# Designing a minibinder against mRNA interferase

The target, mRNA interferase: MRRGEVWVAQLNPNRGSEIGKIRPVLVIQADELTAVGDNPIIVLPITTQIYPSFKRWRISLPARDRLLKDGQIIVDQPRAIDRSRFGEGPLTTLTTDELASVEKSLKAVMGMW

The starting binder: SEEELFNELVRVSRRTGADKELVAYLMHIIFGYDNDEDLTPEEKALKEEAIRKAREFVKKYENQ

Modelled complex:
Amino acid sequence: MRRGEVWVAQLNPNRGSEIGKIRPVLVIQADELTAVGDNPIIVLPITTQIYPSFKRWRISLPARDRLLKDGQIIVDQPRAIDRSRFGEGPLTTLTTDELASVEKSLKAVMGMW
Amino acid sequence: SEEELFNELVRVSRRTGADKELVAYLMHIIFGYDNDEDLTPEEKALKEEAIRKAREFVKKYENQ
Repeated sequence: MRRGEVWVAQLNPNRGSEIGKIRPVLVIQADELTAVGDNPIIVLPITTQIYPSFKRWRISLPARDRLLKDGQIIVDQPRAIDRSRFGEGPLTTLTTDELASVEKSLKAVMGMW
Repeated sequence: SEEELFNELVRVSRRTGADKELVAYLMHIIFGYDNDEDLTPEEKALKEEAIRKAREFVKKYENQ
């Protein structure tokens, strides 16, 4: 797993408005931290339920490679998950420009301008 | 359930290392959507076949 890769992961159990289910996720964690080994991986969930009114907090991800449907990266629900929650992958890898858009939105969501 | 299938598929795939490319393919077909309502009839048929193949994979390698 590397930063910018999309993998399938188990997000259950979840609570309330937290997004759950087995779904694609974007690995956003720095590769240096992932290389440490036994620590969790920070991800952003991806949904195929497109909400145009949230486009500032959602980044469009077109279908390509092994990702079959257009989706949106849910930037306002970052989650640290155990490595055992990951399936096989990657489904696709974000381009440098796509990843930069995610980073900009993530800073805004986190109150870091 | 899809959760049970996912867990069994991951467990067997990691234990055996078998057919990793097939497993990756099956996972994106089965789990790459939020809702089955978003699938065309052709996509639903593809998902049903992928589920059958995933169950065959788990059964084939369960005791290895």

All structures and binding effects described here are computed, and none has been measured.

## The second helix and its neighbors

Q: What happens when the binder's second helix takes H28R and F31Y?

A: Predicted binding is stronger, and this becomes the working design. His28 hydrogen-bonded to the backbone of the target's Arg66 and touched its Leu68 and Leu91; Arg28 keeps only Arg66, bringing like charges close. Tyr31 retains Phe31's contact with the target's Ile22 but loses Val8. The binder's Asp34 gains contacts, though neither change can be credited separately.

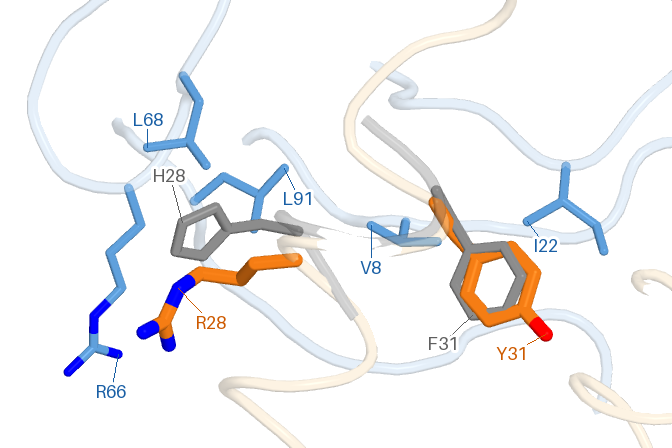
H28R and F31Y near the target's Val8, Ile22, Arg66, Leu68 and Leu91, with old side chains gray, new ones orange and target residues blue. Each close-up shows one of several predicted models, with close polar atoms joined by dashes; a bond that most other predictions lack is treated as absent in the text.

Q: How does Y25R, in the same helix, fare?

A: It is predicted to be tolerated, with no real gain, so Tyr25 stays. Neither side chain touches the target consistently here, which probably explains the indifference.

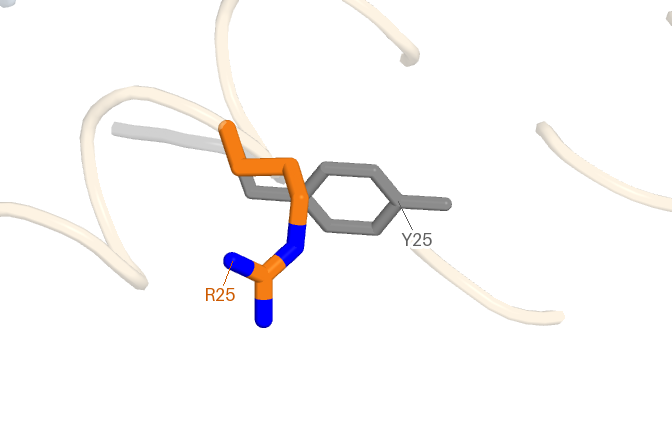
Y25R, with no target residue near enough to draw.

Q: What about F6L in the first helix together with Y31L?

A: Predicted binding is much weaker, and both are dropped. Phe6 lay against the target's Val8, Ala9, Gln10, Ile22 and Gly87, and Tyr31 against Ile22. With leucines, the binder cannot be placed reliably. Leucine is hydrophobic too, but may lack the broad ring face this patch needs.

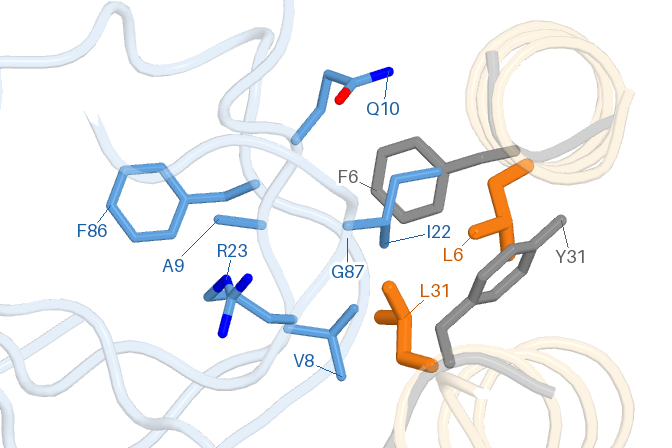
F6L and Y31L laid onto the earlier pose, near the target's Val8, Gln10, Ile22 and Gly87.

Q: What does Y31T do alone?

A: The change is predicted to be severely damaging and is discarded. The binding arrangement becomes uncertain, plausibly because short, branched threonine cannot replace a ring resting on the target's Ile22.

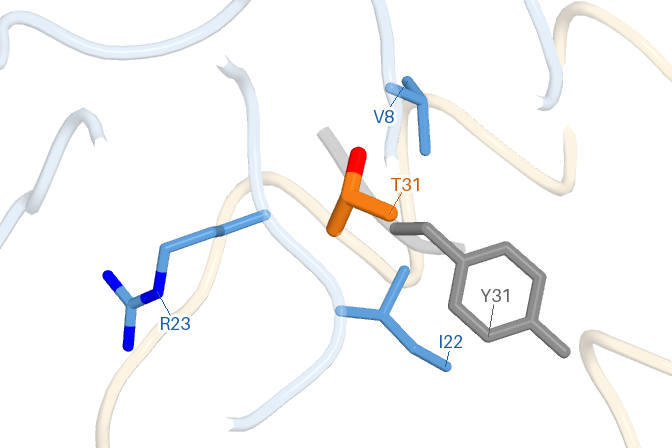
Y31T beside the target's Val8, Ile22 and Arg23.

Q: How do M27Y and G32D affect the second helix?

A: They make predicted binding far weaker and are not kept. Met27 rested against the target's Gly87 and Glu88, while Gly32 grazed its Pro24, Thr48 and Leu67. No dependable complex emerges. A rigid ring or a new charge could crowd these spots, but the two effects are not separated.

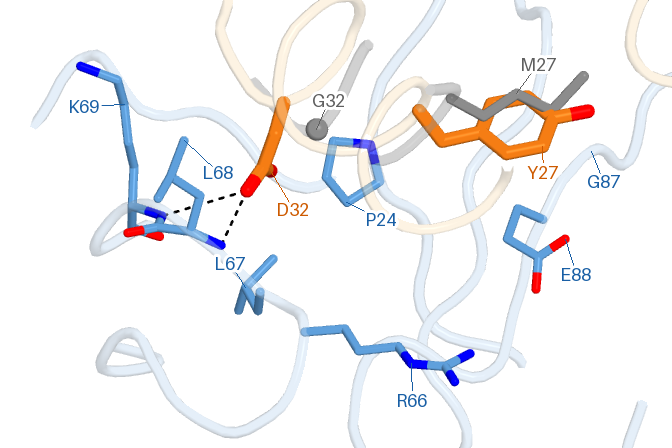
M27Y and G32D near the target's Pro24, Leu67, Gly87 and Glu88.

Q: What follows from R28E with Y31M?

A: This pair is predicted to be highly damaging, so the working design stands. Glutamate might be expected to suit the target's Arg66 better than Arg28 does, but the binder's placement is too uncertain to tell. Losing the ring against the target's Ile22 may be explanation enough.

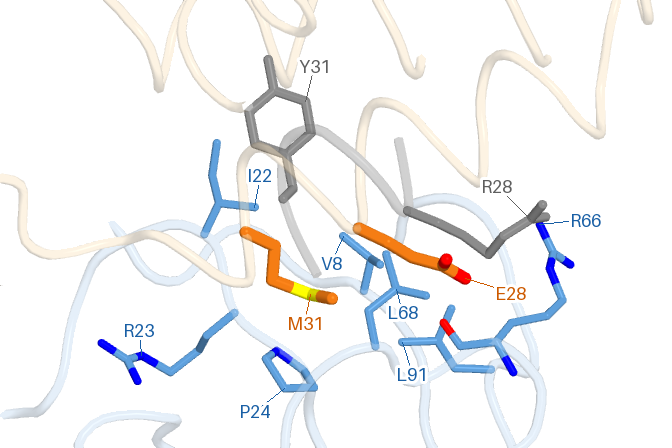
R28E and Y31M near the target's Val8, Ile22, Arg66 and Leu91.

Q: What do E3V and V10E in the first helix do?

A: Predicted binding is much weaker, and neither carries forward. Val3 cannot make Glu3's hydrogen bond to the target's Asn12. Glu10, like Val10, only skims the target's Ser84 and Phe86, but brings a charge. The binder's Arg14 also loses its hydrogen bonds to the target's backbone, a likely cost that a new bond from its Asn7 to the target's Gln10 does not offset.

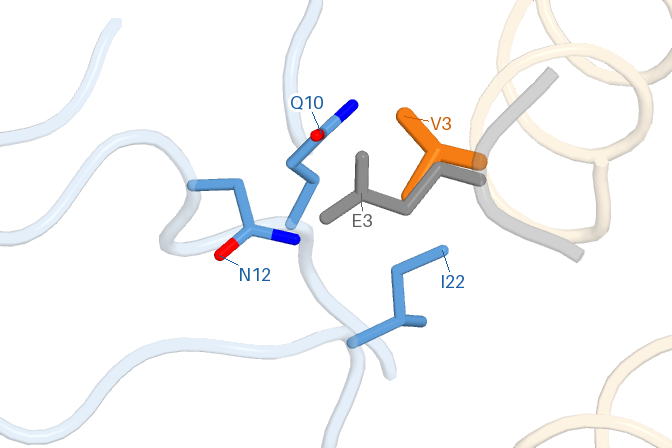
E3V beside the target's Gln10, Asn12 and Ile22.

Q: What is the effect of R28K?

A: Weaker binding is predicted, so Arg28 remains. Lysine keeps the positive charge and still lies against the target's Arg66. The close approach of like charges disappears, so the contacts do not explain the decline.

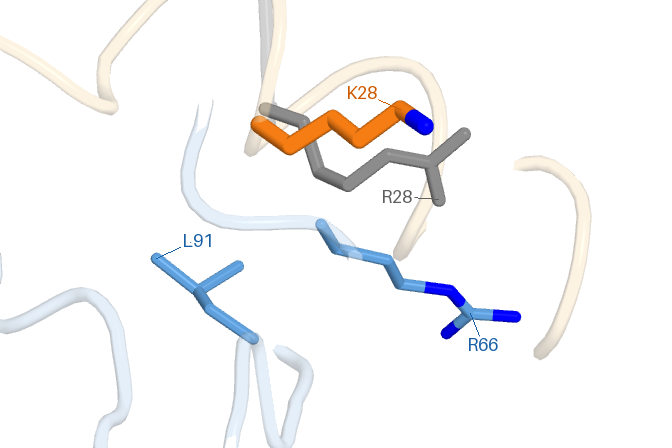
R28K near the target's Arg66 and Leu91.

## The loop and the helices before it

Q: How does the binder's loop respond to D38T and L39R?

A: Predicted binding is about the same, and neither is adopted. Residue 38 hydrogen-bonds to the target's Lys69 through its own backbone, which threonine does as well as aspartate. Leu39 only brushed that lysine, so little seems lost when Arg39 makes no lasting contact.

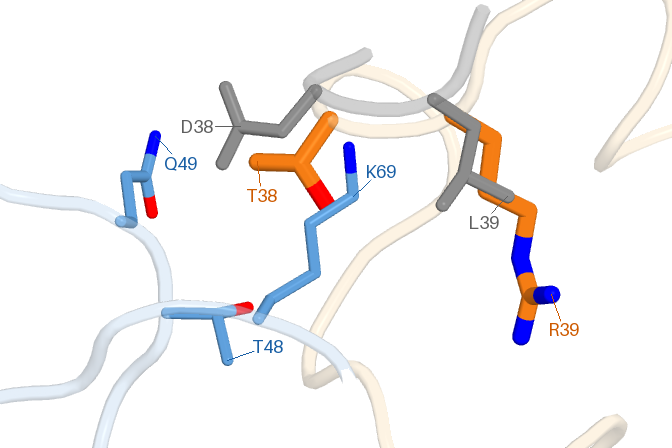
D38T and L39R near the target's Thr48, Gln49 and Lys69.

Q: What does A24I do in the second helix?

A: It is predicted to be advantageous and joins the working design. Alanine touched only the target's Glu88, whereas isoleucine also reaches Arg66 and Gly89, probably filling spare room. The binder's Glu21 now forms a salt bridge with that arginine, and its Arg28 meets the target's Leu68 and escapes the close like-charge approach.

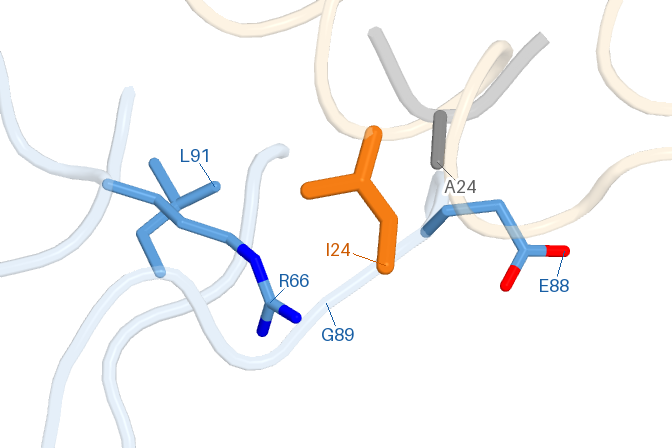
A24I among the target's Arg66, Glu88, Gly89 and Leu91.

Q: What about E2I, near the binder's N-terminus, combined with R28K?

A: Far weaker binding is predicted, and the pair is set aside. Residue 2 only grazes the target's Ile22 either way. Lys28 keeps the target's Arg66 and Leu68 but loses Leu91. Lysine was already unfavorable alone, although these small shifts hardly explain so large a drop.

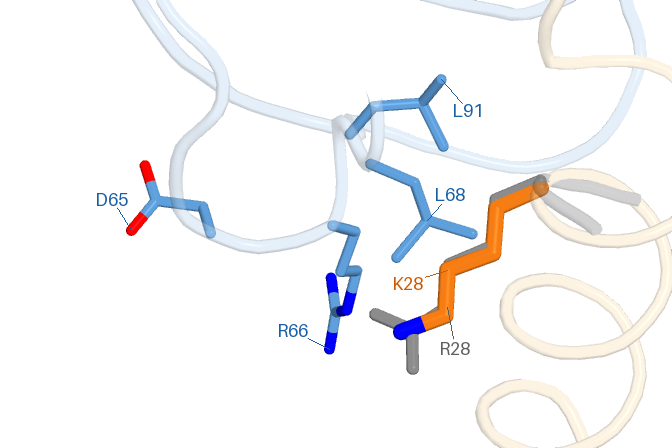
R28K near the target's Asp65, Arg66, Leu68 and Leu91.

Q: How does E2D fare alongside Y33F in the loop?

A: Together they are predicted to be tolerated, leaving the working design as it is. Asp2 stays peripheral. Tyr33 touched the target's Thr48; without the hydroxyl, Phe33 lies against its Leu68 and Lys69 instead. The binder's Ile29 also reaches that leucine, while its Asp34 loses a hydrogen bond to the target's Thr48, perhaps an even trade.

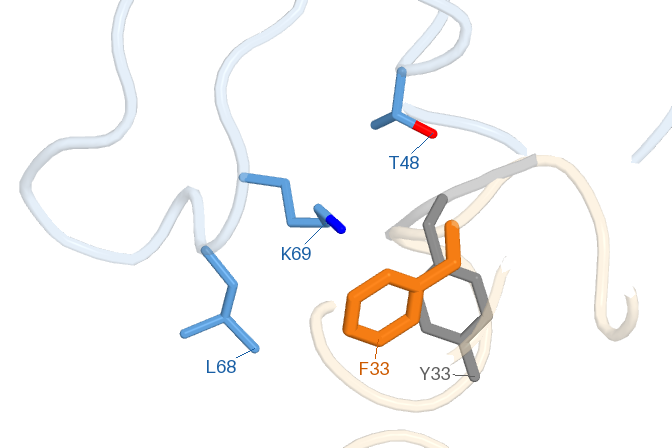
Y33F near the target's Thr48, Leu68 and Lys69.

Q: What does F6Y do in the first helix?

A: Predicted binding is essentially unchanged, so Phe6 stays. Tyrosine preserves the ring's contacts and adds hydrogen bonds to the backbone of the target's Arg85 and Gly87. These may only repay the cost of taking a hydroxyl out of water.

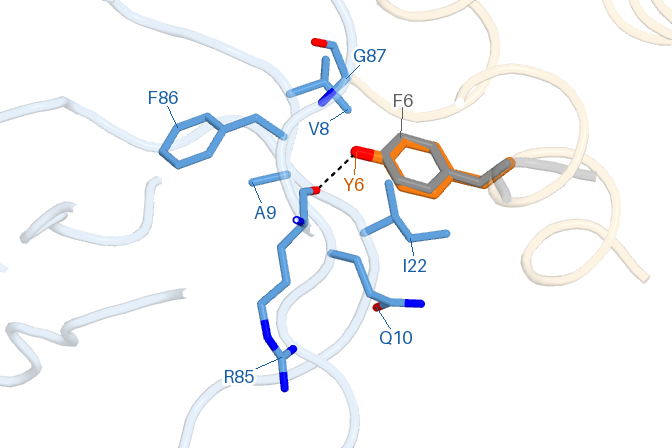
F6Y among the target's Val8, Gln10, Ile22, Arg85 and Gly87.

Q: What happens with E21D and I24A in the second helix?

A: The combination is predicted to be damaging and is not retained. Asp21, shorter than glutamate, loses the salt bridge to the target's Arg66, and Ala24 touches only its Glu88. Undoing A24I could account for the decline, so the aspartate's share is unclear.

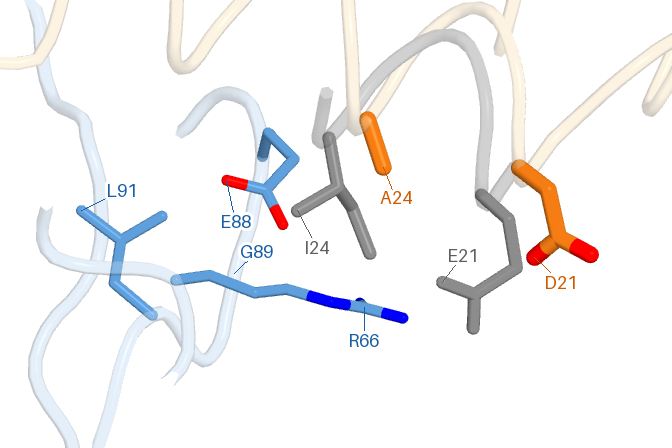
E21D and I24A near the target's Arg66, Glu88 and Gly89.

Q: How does Y31Q fare?

A: Predicted binding is much weaker, and Tyr31 remains. The model finds no trustworthy placement for the binder. Flexible, polar glutamine is presumably a poor substitute for a ring against the target's hydrophobic Ile22.

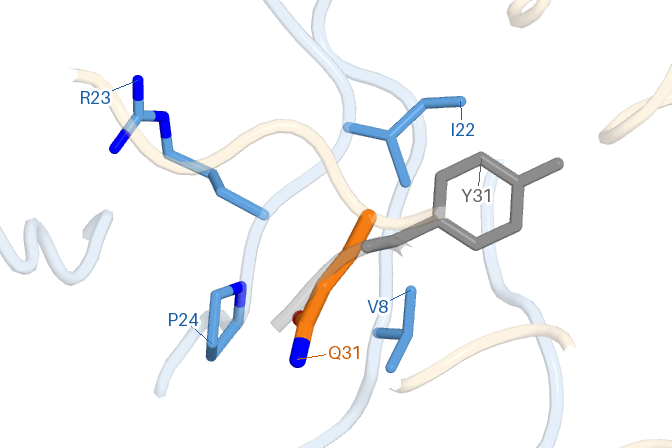
Y31Q near the target's Val8, Ile22, Arg23 and Pro24.

## Along the three helices

Q: What do S13V and R14E in the first helix do?

A: They give weaker predicted binding and are left behind. Valine lacks the hydroxyl with which Ser13 bonded to the target's Glu88. Arg14 hydrogen-bonded to the backbone of the target's Arg83 and Phe86; glutamate cannot donate such bonds and loses steady contact. Either loss could matter.

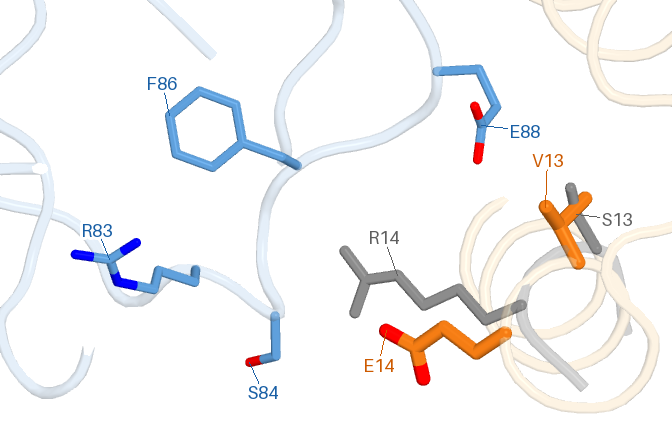
S13V and R14E near the target's Arg83, Ser84, Phe86 and Glu88.

Q: What comes of pairing R28A with Y33F?

A: Stronger binding is predicted, and both enter the working design. Ala28 still touches the target's Arg66 and Leu91, while Phe33 moves from its Thr48 to Leu68 and Lys69. The binder's Tyr25 and Ile29 gain contact with the target's Arg66 and Leu68 respectively, though Ile24 loses that arginine. Y33F brought no gain alongside E2D, which hints that removing bulk and charge at position 28 helps, but R28A is never tested alone.

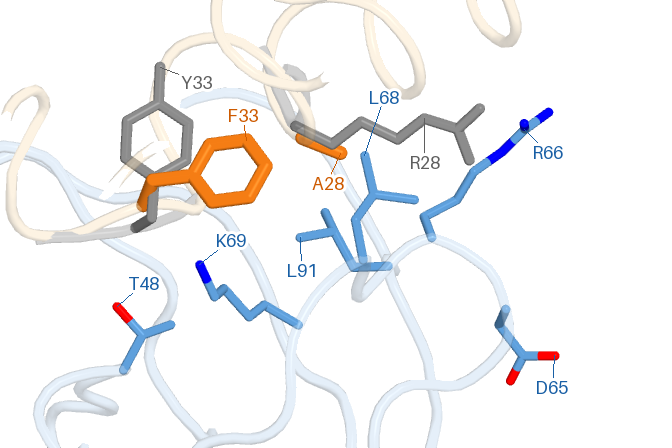
R28A and Y33F near the target's Thr48, Arg66, Leu68, Lys69 and Leu91.

Q: What is the effect of Y31V?

A: It is predicted to be very damaging and is rejected. Tyr31 by now touches the target's Val8 and Ile22; valine touches these plus Arg23 and Pro24. Yet the binder's Phe6 loses the target's Ala9, Gln10 and Gly87, suggesting that the smaller side chain lets the binder shift and unseats this other ring.

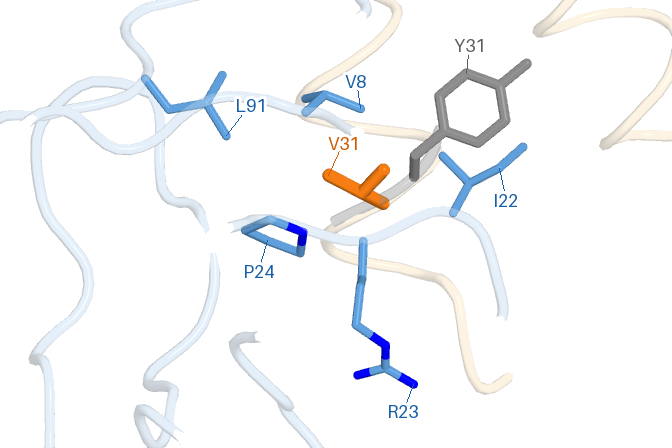
Y31V near the target's Val8, Ile22, Arg23 and Pro24.

Q: What does E43L do in the third helix?

A: Predicted binding is about level, so Glu43 stays. Its salt bridge with the target's Lys69 disappears, and leucine finds no replacement contact. The bridge may contribute little, or a regained hydrogen bond from the binder's Asp34 to the target's Thr48 may compensate.

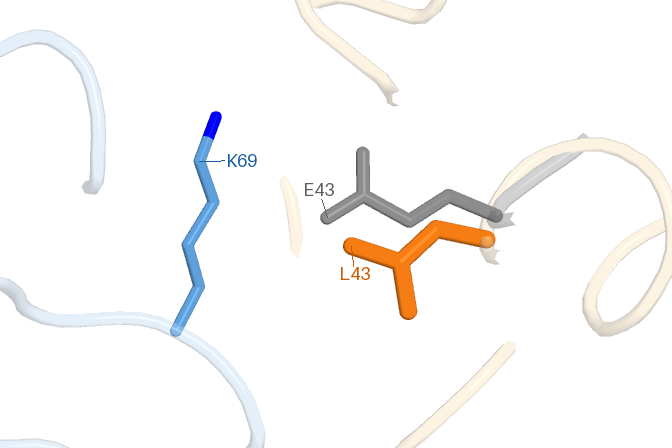
E43L beside the target's Lys69.

## The whole interface

The best design overall carries A24I, H28A, F31Y and Y33F. Its modelled interface is confident, and its predicted binding is much stronger than the starting binder's.

Its sequence: SEEELFNELVRVSRRTGADKELVIYLMAIIYGFDNDEDLTPEEKALKEEAIRKAREFVKKYENQ

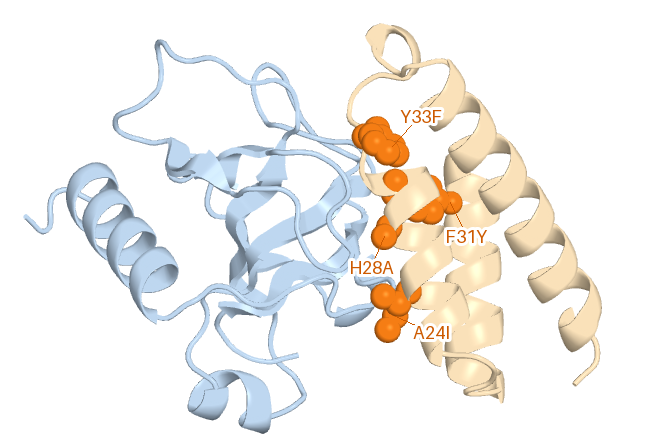
The final complex, with the target pale blue, the binder pale orange and side chains that differ from the start as orange spheres.

The predictions favor aromatic rings at binder positions 6 and 31, over the target's Val8 and Ile22. Position 6 accepts phenylalanine or tyrosine, while every design without a ring at 31 has far weaker predicted binding. Isoleucine is preferred to alanine at 24, against the target's Glu88 and Gly89. Near its Arg66, Leu68 and Leu91, the favored combination is a small alanine at 28 with phenylalanine at 33.

Around this core, the models support keeping the hydrogen-bond donors Ser13 and Arg14, along with Glu3 and Glu21, though these are changed only in pairs. Asp34, never varied, ties the loop to the target's Lys21, Arg23, Thr47 and Thr48. Positions 38, 39 and 43 appear more forgiving. The predictions argue against losing the ring at 31, placing lysine at 28, or combining M27Y with G32D or E3V with V10E.